Target, the molybdopterin synthase sulfur carrier subunit: MAVEILYFAWVRQKVGKGAERIALPPGATDIAGLMAHLAAQSPGHAEAFAHGKQIRAAVNQEFVAPGHPVKDGDEVAFFPPVTGG

Starting antibody Fv: VH: QVQLVQSGAEVKKPGASVKVSCKAFGYTSEFYNIHWVRQAPGQGLEWVGWILPGHGRTRYAQKFQGRVTMTRDTSISTAYMELSRLRSDDTAVYYCARTIHVSGPYFDSWGQGTMVTVSS VL: DIQMTQSPSSVSASVGDRVTIACQASQYDADRFNWYQQRPGKAPQLLIYAASTLQSGVPSRFSGSGSGTDFTLTINSLQPEDFATYYCQQYDNMIYTFGGGTKLEIK

The predicted pose of the binder on its target:
Amino acid sequence: MAVEILYFAWVRQKVGKGAERIALPPGATDIAGLMAHLAAQSPGHAEAFAHGKQIRAAVNQEFVAPGHPVKDGDEVAFFPPVTGG
Amino acid sequence: QVQLVQSGAEVKKPGASVKVSCKAFGYTSEFYNIHWVRQAPGQGLEWVGWILPGHGRTRYAQKFQGRVTMTRDTSISTAYMELSRLRSDDTAVYYCARTIHVSGPYFDSWGQGTMVTVSS
Amino acid sequence: DIQMTQSPSSVSASVGDRVTIACQASQYDADRFNWYQQRPGKAPQLLIYAASTLQSGVPSRFSGSGSGTDFTLTINSLQPEDFATYYCQQYDNMIYTFGGGTKLEIK
């Protein structure tokens, strides 16, 4: 029922914090649903997630697609496309 | 191409604490975790935990909960592991190693190791 | 917690031989198995990640396979530099677990 959210790079800057713990809302059972929920939390969240096509997600340190499920205790990271090294 | 360079060998008495450092040279970013993995003489690898330096988040193996603290100083690209209440079976080489927090849960770079000897 | 059973614990082989090392996890989990090589007195090095993907610079005589709970590392046509200890490693829910290791010795 709760997830840890991490924000990286420009996503972190727009949201205004590096991390937060939230209760998983009813019906937000995947990454896409979680992003929609987060976008409504503040003007910074709305600004960051307005660029949703440019945001990647990872669940428990692994890249995932927007349809990937989210469950209680997950760590979810949002970040721009990253280059190696 | 990152290089992880660790602090030198330590000799400690039972009950003391040890703090080992791991400095990253080359490209670093807020996406990298630093892990600690130890190896007792003649034994296998044992994961101790990780720290995500950019956020300060940590996760420790259950065996080490309450005795290990991982910290960092991002201004000098350095991670630390402190292990307290040392006992003789903590004698091991302690390696730091790196993963990319948002992709691939595998150790792509390793430090040279730090020997920690605990003896009376 | 995931427990890893790696076998054999040691194996003796000759240059040119094929060697297979097995690793079995106690829980069903997907292709999050990795393999490391550790030469005597050295730090471990990544050999294979995601069960079957060779790290850059690793010779093609190394291969990995498997899924679910059963994974293997195969070395075709052993070379002198391959005599080392090999570790599997699995990841689950931000916890990292190593197998017990397989020491590969020259016969």
């Amino acid at each position: 029922m709760a997830v840890e959210i991490l924000y990286f790079a420009w996503v972190r800057q727009k949201v205004g914090k590096g991390a937060e713990r939230i209760a998983l809302p009813p019906g937000a059972t995947d990454i896409a649903g979680l992003m929609a929920h987060l976008a409504a939390q503040s003007p910074g969240h709305a600004e960051a997630f307005a660029h949703g096509k440019q945001i990647r997600a990872a669940v428990n340190q692994e890249f995932v697609a927007p349809g990937h499920p989210v469950k209680d205790g997950d760590e979810v990271a949002f970040f721009p496309p990253v280059t190696g090294g | 191409q990152v290089q992880l360079v660790q602090s030198g060998a330590e000799v400690k008495k039972p009950g003391a604490s040890v703090k080992v450092s791991c400095k990253a040279f080359g490209y670093t970013s807020e996406f990298y975790n630093i892990h600690w993995v130890r190896q007792a003489p003649g034994q296998g690898l044992e994961w101790v935990g990780w720290i995500l330096p950019g956020h300060g988040r940590t996760r420790y193996a259950q065996k080490f909960q309450g005795r290990v603290t991982m910290t960092r100083d991002t201004s000098i690209s350095t991670a630390y592991m402190e292990l307290s209440r040392l006992r003789s079976d903590d004698t091991a080489v302690y390696y730091c190693a790196r993963t990319i927090h948002v992709s691939g849960p595998y150790f792509d770079s390793w430090g040279q190791g730090t020997m920690v000897t605990v003896s009376s | 917690d995931i427990q890893m059973t790696q076998s054999p614990s040691s194996v003796s082989a000759s240059v040119g031989d094929r060697v297979t090392i097995a690793c079995q996890a106690s829980q069903y989990d997907a292709d999050r198995f990795n393999w490391y090589q550790q030469r005597p007195g050295k730090a471990p090095q990544l050999l294979i990640y995601a069960a079957s993907t060779l790290q850059s610079g690793v010779p093609s005589r190394f291969s990995g396979s498997g899924s679910g709970t059963d994974f293997t590392l195969t070395i075709n046509s052993l070379q002198p530099e391959d005599f080392a200890t090999y570790y599997c490693q699995q990841y689950d829910n931000m916890i990292y677990t190593f197998g017990g290791g397989t020491k590969l010795e020259i016969k």

The site combines a hydrophobic patch (Leu6, Phe8, Phe79, Val82), a polar loop (Asn60 to Glu62) and the charged Glu4, Arg12 and Glu75. Antibody residues are marked heavy or light and numbered sequentially along each chain; unmarked residues are the target's. All structures and binding effects here are computed, not measured.

## Mutant 1

What do heavy Val102Phe and light Tyr91Phe do together?

Prediction: Binding is essentially unchanged, and neither edit is kept. Heavy Phe102 leaves Phe8 but reaches Ala58, Phe63 and Val82, while light Phe91 loses the hydrogen bond to the Asn60 backbone. A gain and a loss may cancel.

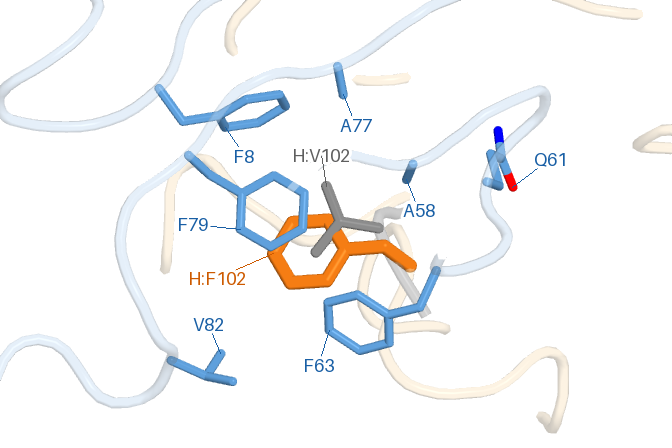
Heavy Val102Phe (old side chain gray, new orange) with target residues in blue, including Phe8, Phe63 and Phe79. These views use one predicted model apiece and draw its polar contacts as dashes; the text follows the consensus of the predictions, so the two can differ.

## Mutant 2

How does light Met94Arg fare?

Prediction: It is predicted to bind worse. Arginine hydrogen-bonds to the Gly73 backbone but gives up methionine's packing against Gln61 and Glu75, apparently a poor exchange.

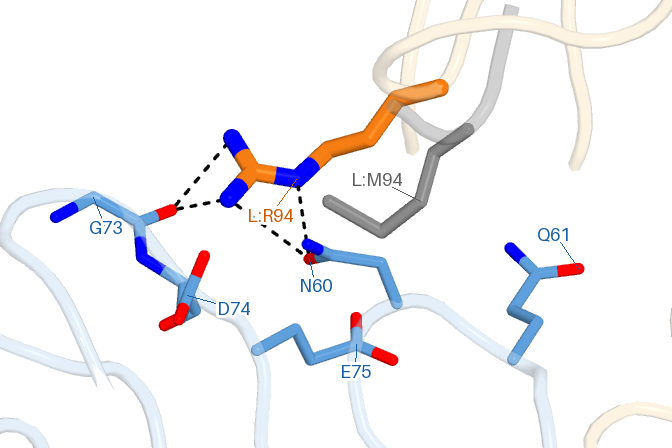
Light Met94Arg with target Asn60, Gln61, Gly73 and Glu75.

## Mutant 3

What follows from light Tyr91Lys?

Prediction: The edit is expected to destabilize the complex. Tyrosine lies against Gln61 and Glu62 and bonds to the Asn60 backbone. A flexible lysine may not reproduce that fit, though the mutant cannot be placed reliably.

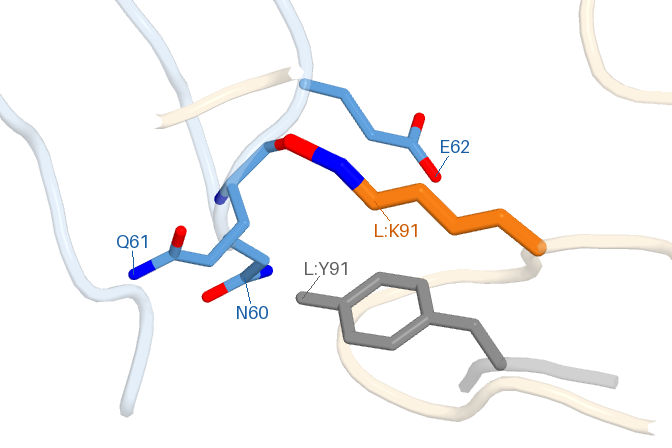
Light Tyr91Lys with target Asn60, Gln61 and Glu62.

## Mutant 4

What does heavy Glu30Phe do?

Prediction: Modelled binding is worse. Glutamate forms a salt bridge with Arg12 and a hydrogen bond to the Ala9 backbone. A phenyl ring can form neither, and its own contacts are uncertain.

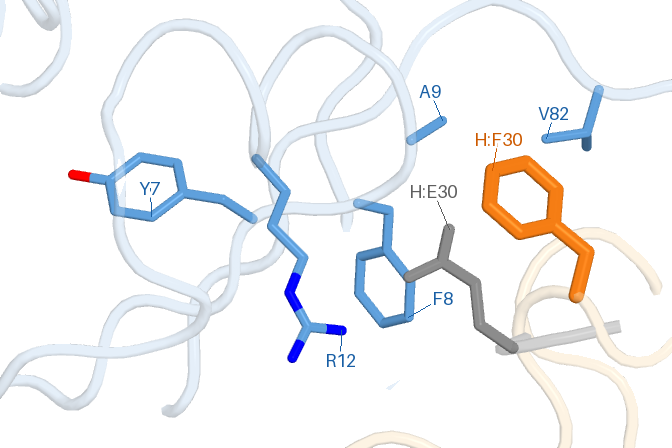
Heavy Glu30Phe, laid onto the earlier pose, with target Phe8, Ala9 and Arg12.

## Mutant 5

What happens with heavy Tyr32Phe and heavy Arg57Asn?

Prediction: The pair is predicted to bind far worse, with no dependable pose. Heavy Tyr32 only grazes Gly85, whereas heavy Arg57 forms salt bridges with Glu4 and Glu75. Losing that charge is a plausible cause, but the edits are not separated.

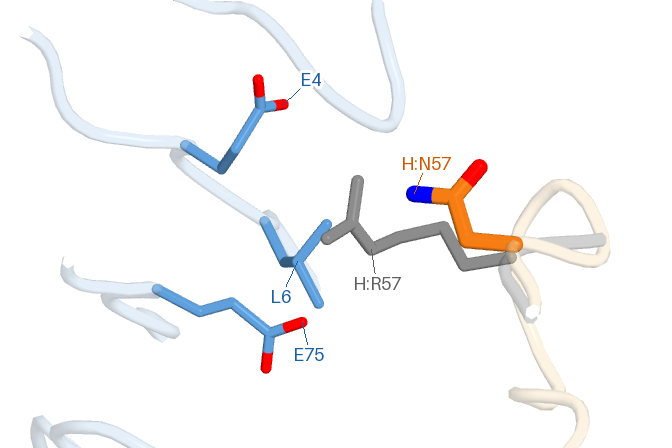
Heavy Arg57Asn, laid onto the earlier pose, with target Glu4, Leu6 and Glu75.

## Mutant 6

How does light Asn93Ser affect binding?

Prediction: Binding stays about level, and the edit is dropped. Asparagine merely brushes Asn60 and serine makes no lasting contact, so little seems to be at stake.

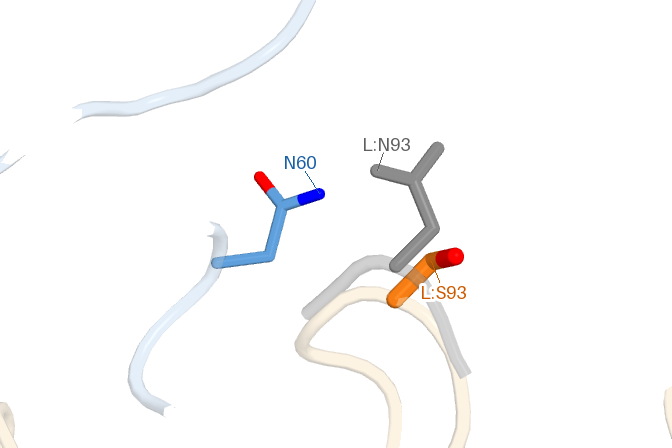
Light Asn93Ser with target Asn60.

## Mutant 7

What comes of heavy His55Met with heavy Ser103Trp?

Prediction: They are expected to destabilize the complex greatly. Methionine cannot replace histidine's hydrogen bonds to the Tyr7 and Gly18 backbones, and tryptophan may crowd Phe63, where serine rests. Without a trustworthy structure, either could be responsible.

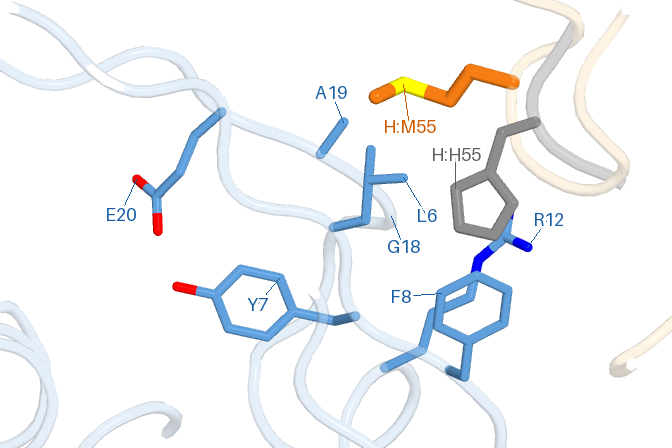
Heavy His55Met, laid onto the earlier pose, with target Leu6, Tyr7, Phe8 and Gly18.

## Mutant 8

How do heavy Phe31Ile and heavy Trp50His fare?

Prediction: Computed binding is far worse, and the new contacts are unresolved. Heavy Phe31 nestles against Phe8, Phe79 and Val82, while heavy Trp50 hardly meets the target. Isoleucine may cover the patch poorly, though the tryptophan could also support the antibody's loops.

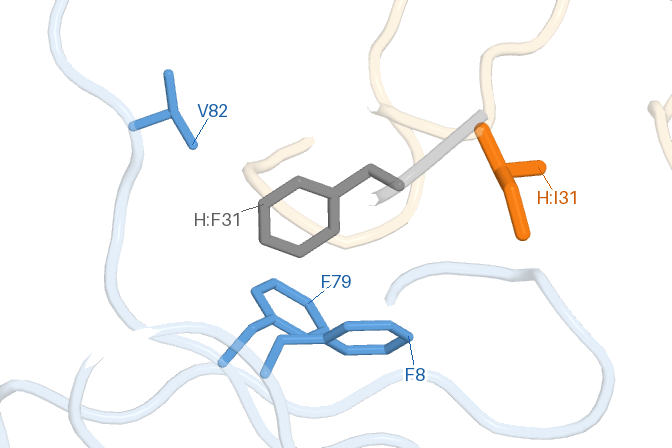
Heavy Phe31Ile with target Phe8, Phe79 and Val82.

## Mutant 9

What is the effect of heavy Glu30Ser?

Prediction: This mutant is predicted to bind far worse and has no reliable placement. With both a small polar residue and a large aromatic one losing ground here, glutamate's reach and charge near Ala9 and Arg12 probably matter.

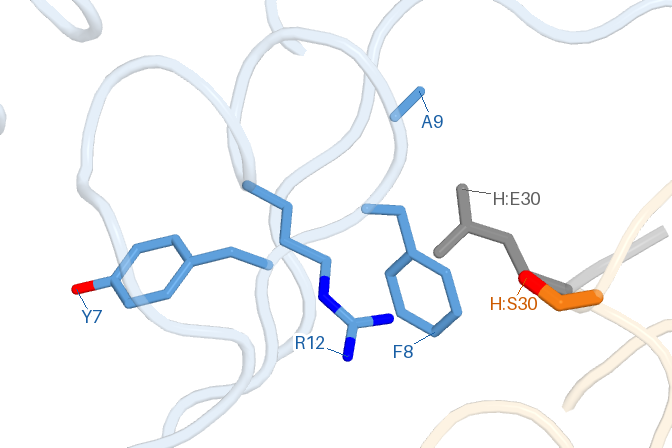
Heavy Glu30Ser, laid onto the earlier pose, with target Phe8, Ala9 and Arg12.

## Mutant 10

What do heavy Phe31Asp and heavy Ser103Arg do?

Prediction: They strongly destabilize the modelled complex, leaving its geometry uncertain. Both put charges where the old residues meet hydrophobic ones, around Phe8 and Phe63 respectively. Burying either charge could be costly.

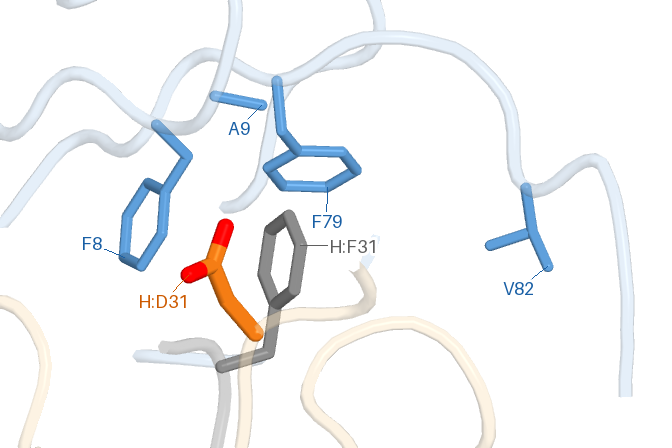
Heavy Phe31Asp with target Phe8, Ala9, Phe79 and Val82.

## Mutant 11

What follows from heavy Gly54Ser?

Prediction: It is predicted to bind better and becomes the best design so far. Glycine's backbone hydrogen bond to Arg12 gives way to faint contacts with Phe8 and Arg12. Elsewhere, heavy Asn33 gains a hydrogen bond to Gln61, while some packing on Phe8 and Gln61 is lost. These contacts do not clearly explain the gain.

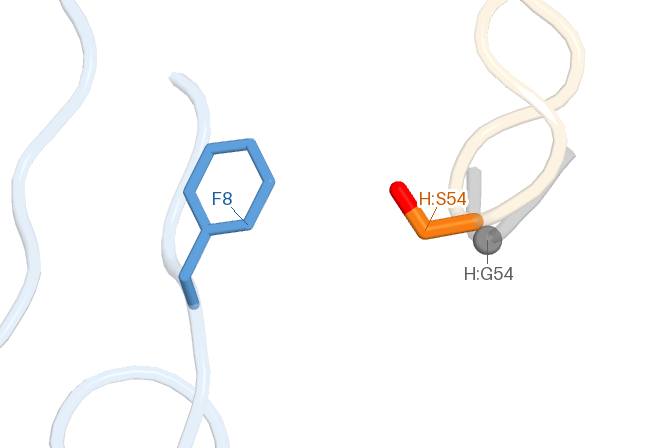
Heavy Gly54Ser with target Phe8.

## Mutant 12

How does heavy Leu52Gly fare?

Prediction: Worse binding is expected. Leucine skims Leu6 and Phe8; with glycine, the antibody sits differently and this position just reaches Gln61. The side chain may help set the antibody's orientation.

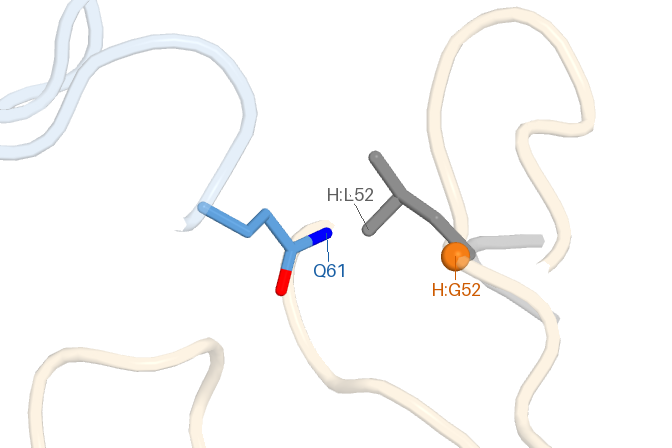
Heavy Leu52Gly, with the old binder laid onto the new pose, and target Gln61.

## Mutant 13

What happens with light Arg32Lys and light Met94Tyr?

Prediction: The pair is predicted to destabilize the complex. Lysine preserves the Glu62 salt bridge. Tyrosine adds hydrogen bonds to Asn60 and the Glu75 backbone but, like arginine in mutant 2, loses packing on Gln61. That shared loss is suggestive, although the lysine may contribute.

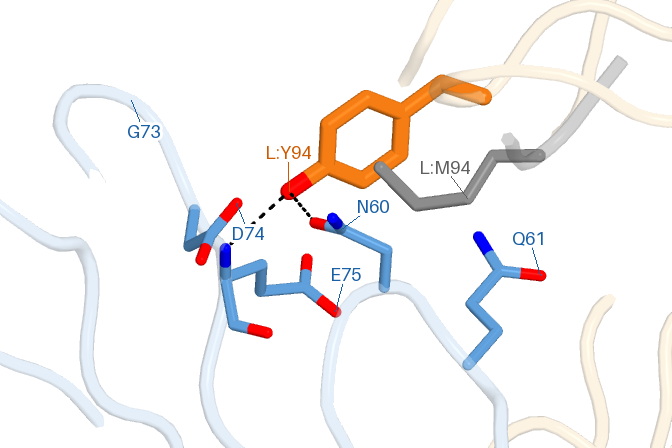
Light Met94Tyr with target Asn60, Gln61 and Glu75.

## Mutant 14

What comes of heavy Ile100Phe with heavy Val102Phe?

Prediction: Together they are predicted to stabilize the complex, and both join the best design so far. Heavy Phe100 reaches Val82 and Gly84, where isoleucine has no steady contact. Heavy Phe102 extends valine's contact with Phe79 to Phe8, Ala58, Gln61, Phe63 and Ala77. The larger rings probably cover the hydrophobic surface more fully.

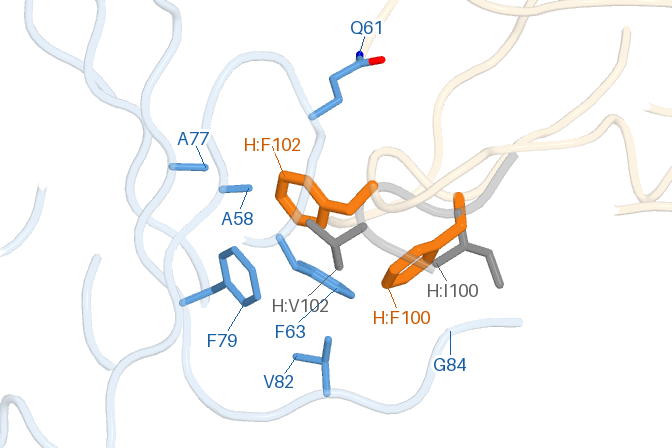
Heavy Val102Phe and heavy Ile100Phe with target Ala58, Phe63, Phe79, Val82 and Gly84.

## Mutant 15

What does heavy Phe100Leu do?

Prediction: Binding is about the same, so heavy Phe100 stays. Leucine loses the Val82 packing and only grazes Gly84 and Gly85, while heavy Glu30 regains its Arg12 salt bridge and hydrogen bonds around Gln61 rearrange. This ring seems dispensable, hinting that heavy Phe102 matters more in mutant 14.

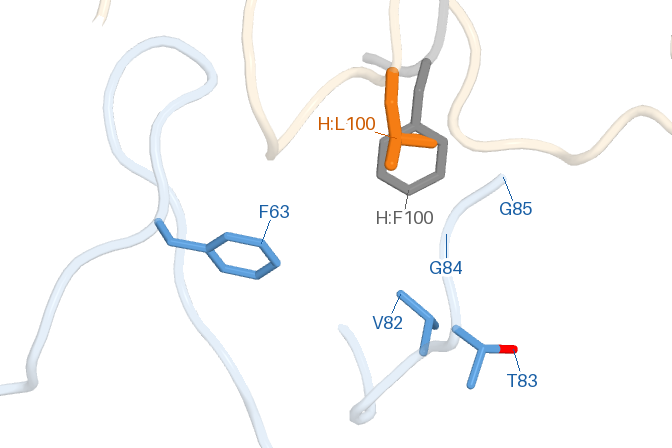
Heavy Phe100Leu with target Val82, Thr83, Gly84 and Gly85.

## Mutant 16

How do heavy Glu30Met and heavy Phe102Tyr affect binding?

Prediction: The mutant is expected to bind worse. Methionine lies against Phe8 and Ala9 but lacks glutamate's hydrogen bond, and tyrosine keeps only the ring's contact with Phe79. Its hydroxyl may suit the hydrophobic patch poorly, but either edit could account for the decline.

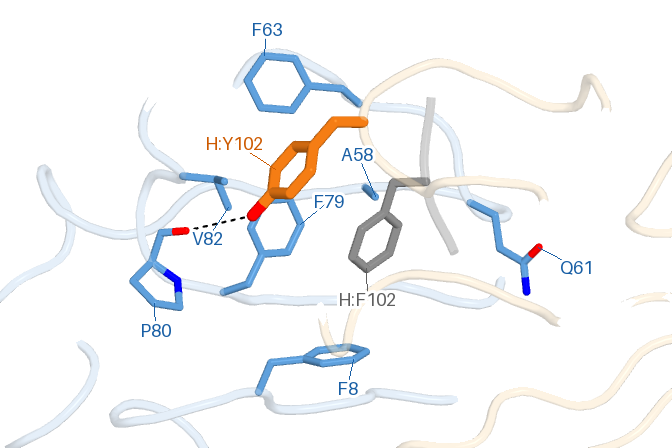
Heavy Phe102Tyr with target Phe8, Ala58, Phe63 and Phe79.

## Mutant 17

What do heavy Ser54Lys and light Arg32Gly do together?

Prediction: Computed binding is far worse, and no credible pose emerges. Heavy Ser54 bonds to Arg12 through its backbone in the best design so far, so lysine may bring like charges together. Glycine also removes the Glu62 salt bridge, and the two effects cannot be separated.

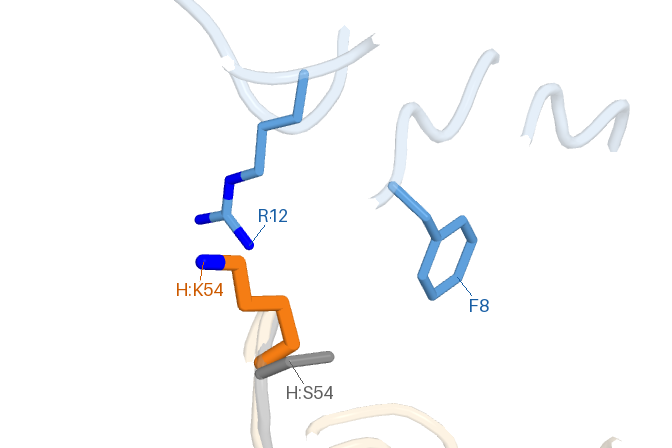
Heavy Ser54Lys, laid onto the earlier pose, with target Phe8 and Arg12.

## Mutant 18

What is the effect of light Asp31Lys?

Prediction: It is predicted to stabilize the complex and is kept. Neither residue touches the target steadily, so direct contacts offer no explanation. Elsewhere, heavy Phe102 gains Val82 packing and a backbone hydrogen bond with Phe63, while heavy Phe31 trades Phe79 for Ala9. Longer-range attraction to the site's acidic residues is one possibility.

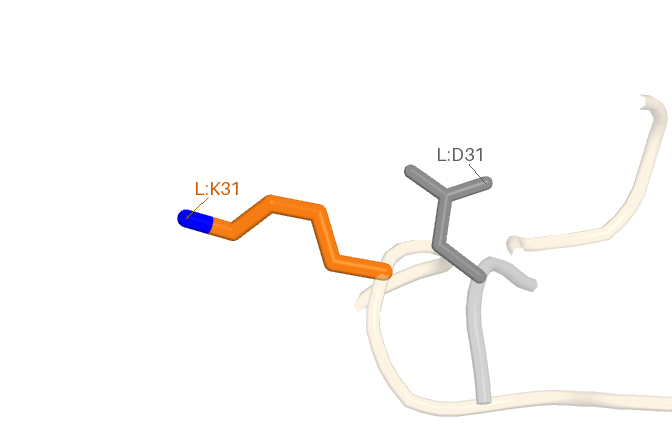
Light Asp31Lys, with no target residue close enough to draw.

## The resulting design

The best design overall carries heavy Gly54Ser, heavy Ile100Phe, heavy Val102Phe and light Asp31Lys. It is predicted to bind far better than the start, with a confidently modelled interface.

Its sequence: VH: QVQLVQSGAEVKKPGASVKVSCKAFGYTSEFYNIHWVRQAPGQGLEWVGWILPSHGRTRYAQKFQGRVTMTRDTSISTAYMELSRLRSDDTAVYYCARTFHFSGPYFDSWGQGTMVTVSS VL: DIQMTQSPSSVSASVGDRVTIACQASQYDAKRFNWYQQRPGKAPQLLIYAASTLQSGVPSRFSGSGSGTDFTLTINSLQPEDFATYYCQQYDNMIYTFGGGTKLEIK

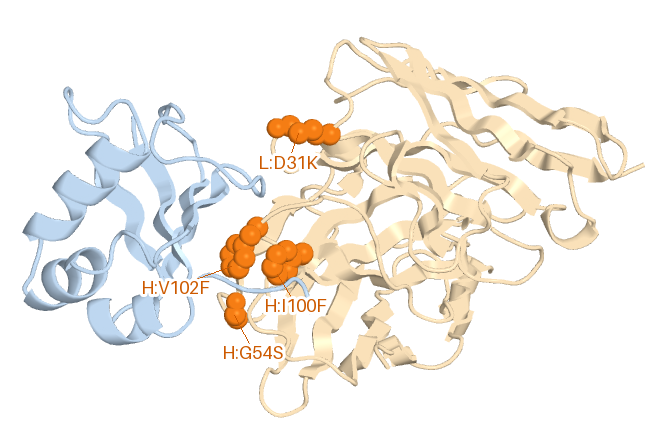
The whole final complex, target pale blue and binder pale orange, with side chains that differ from the start as orange spheres.

## What this target wants

The predictions favor a hydrophobic center, with phenylalanines at heavy 31 and 102 covering the patch around Phe8, Phe79 and Val82, and heavy Leu52 alongside. Heavy 100 accepts phenylalanine or leucine.

Around that center, they favor matched polar partners: heavy Glu30, heavy His55 and light Tyr91 for the target's backbone, heavy Arg57 for Glu75, and light Arg32 for Glu62. Serine suits heavy 54, methionine suits light 94, and lysine is preferred to aspartate at light 31.

They disfavor replacing heavy Glu30, removing the heavy Leu52 side chain, or putting positive charge at light 91 or 94. Less certainly, since the evidence comes from paired edits, they warn against charges on the hydrophobic patch and against removing the arginines that meet the target's glutamates.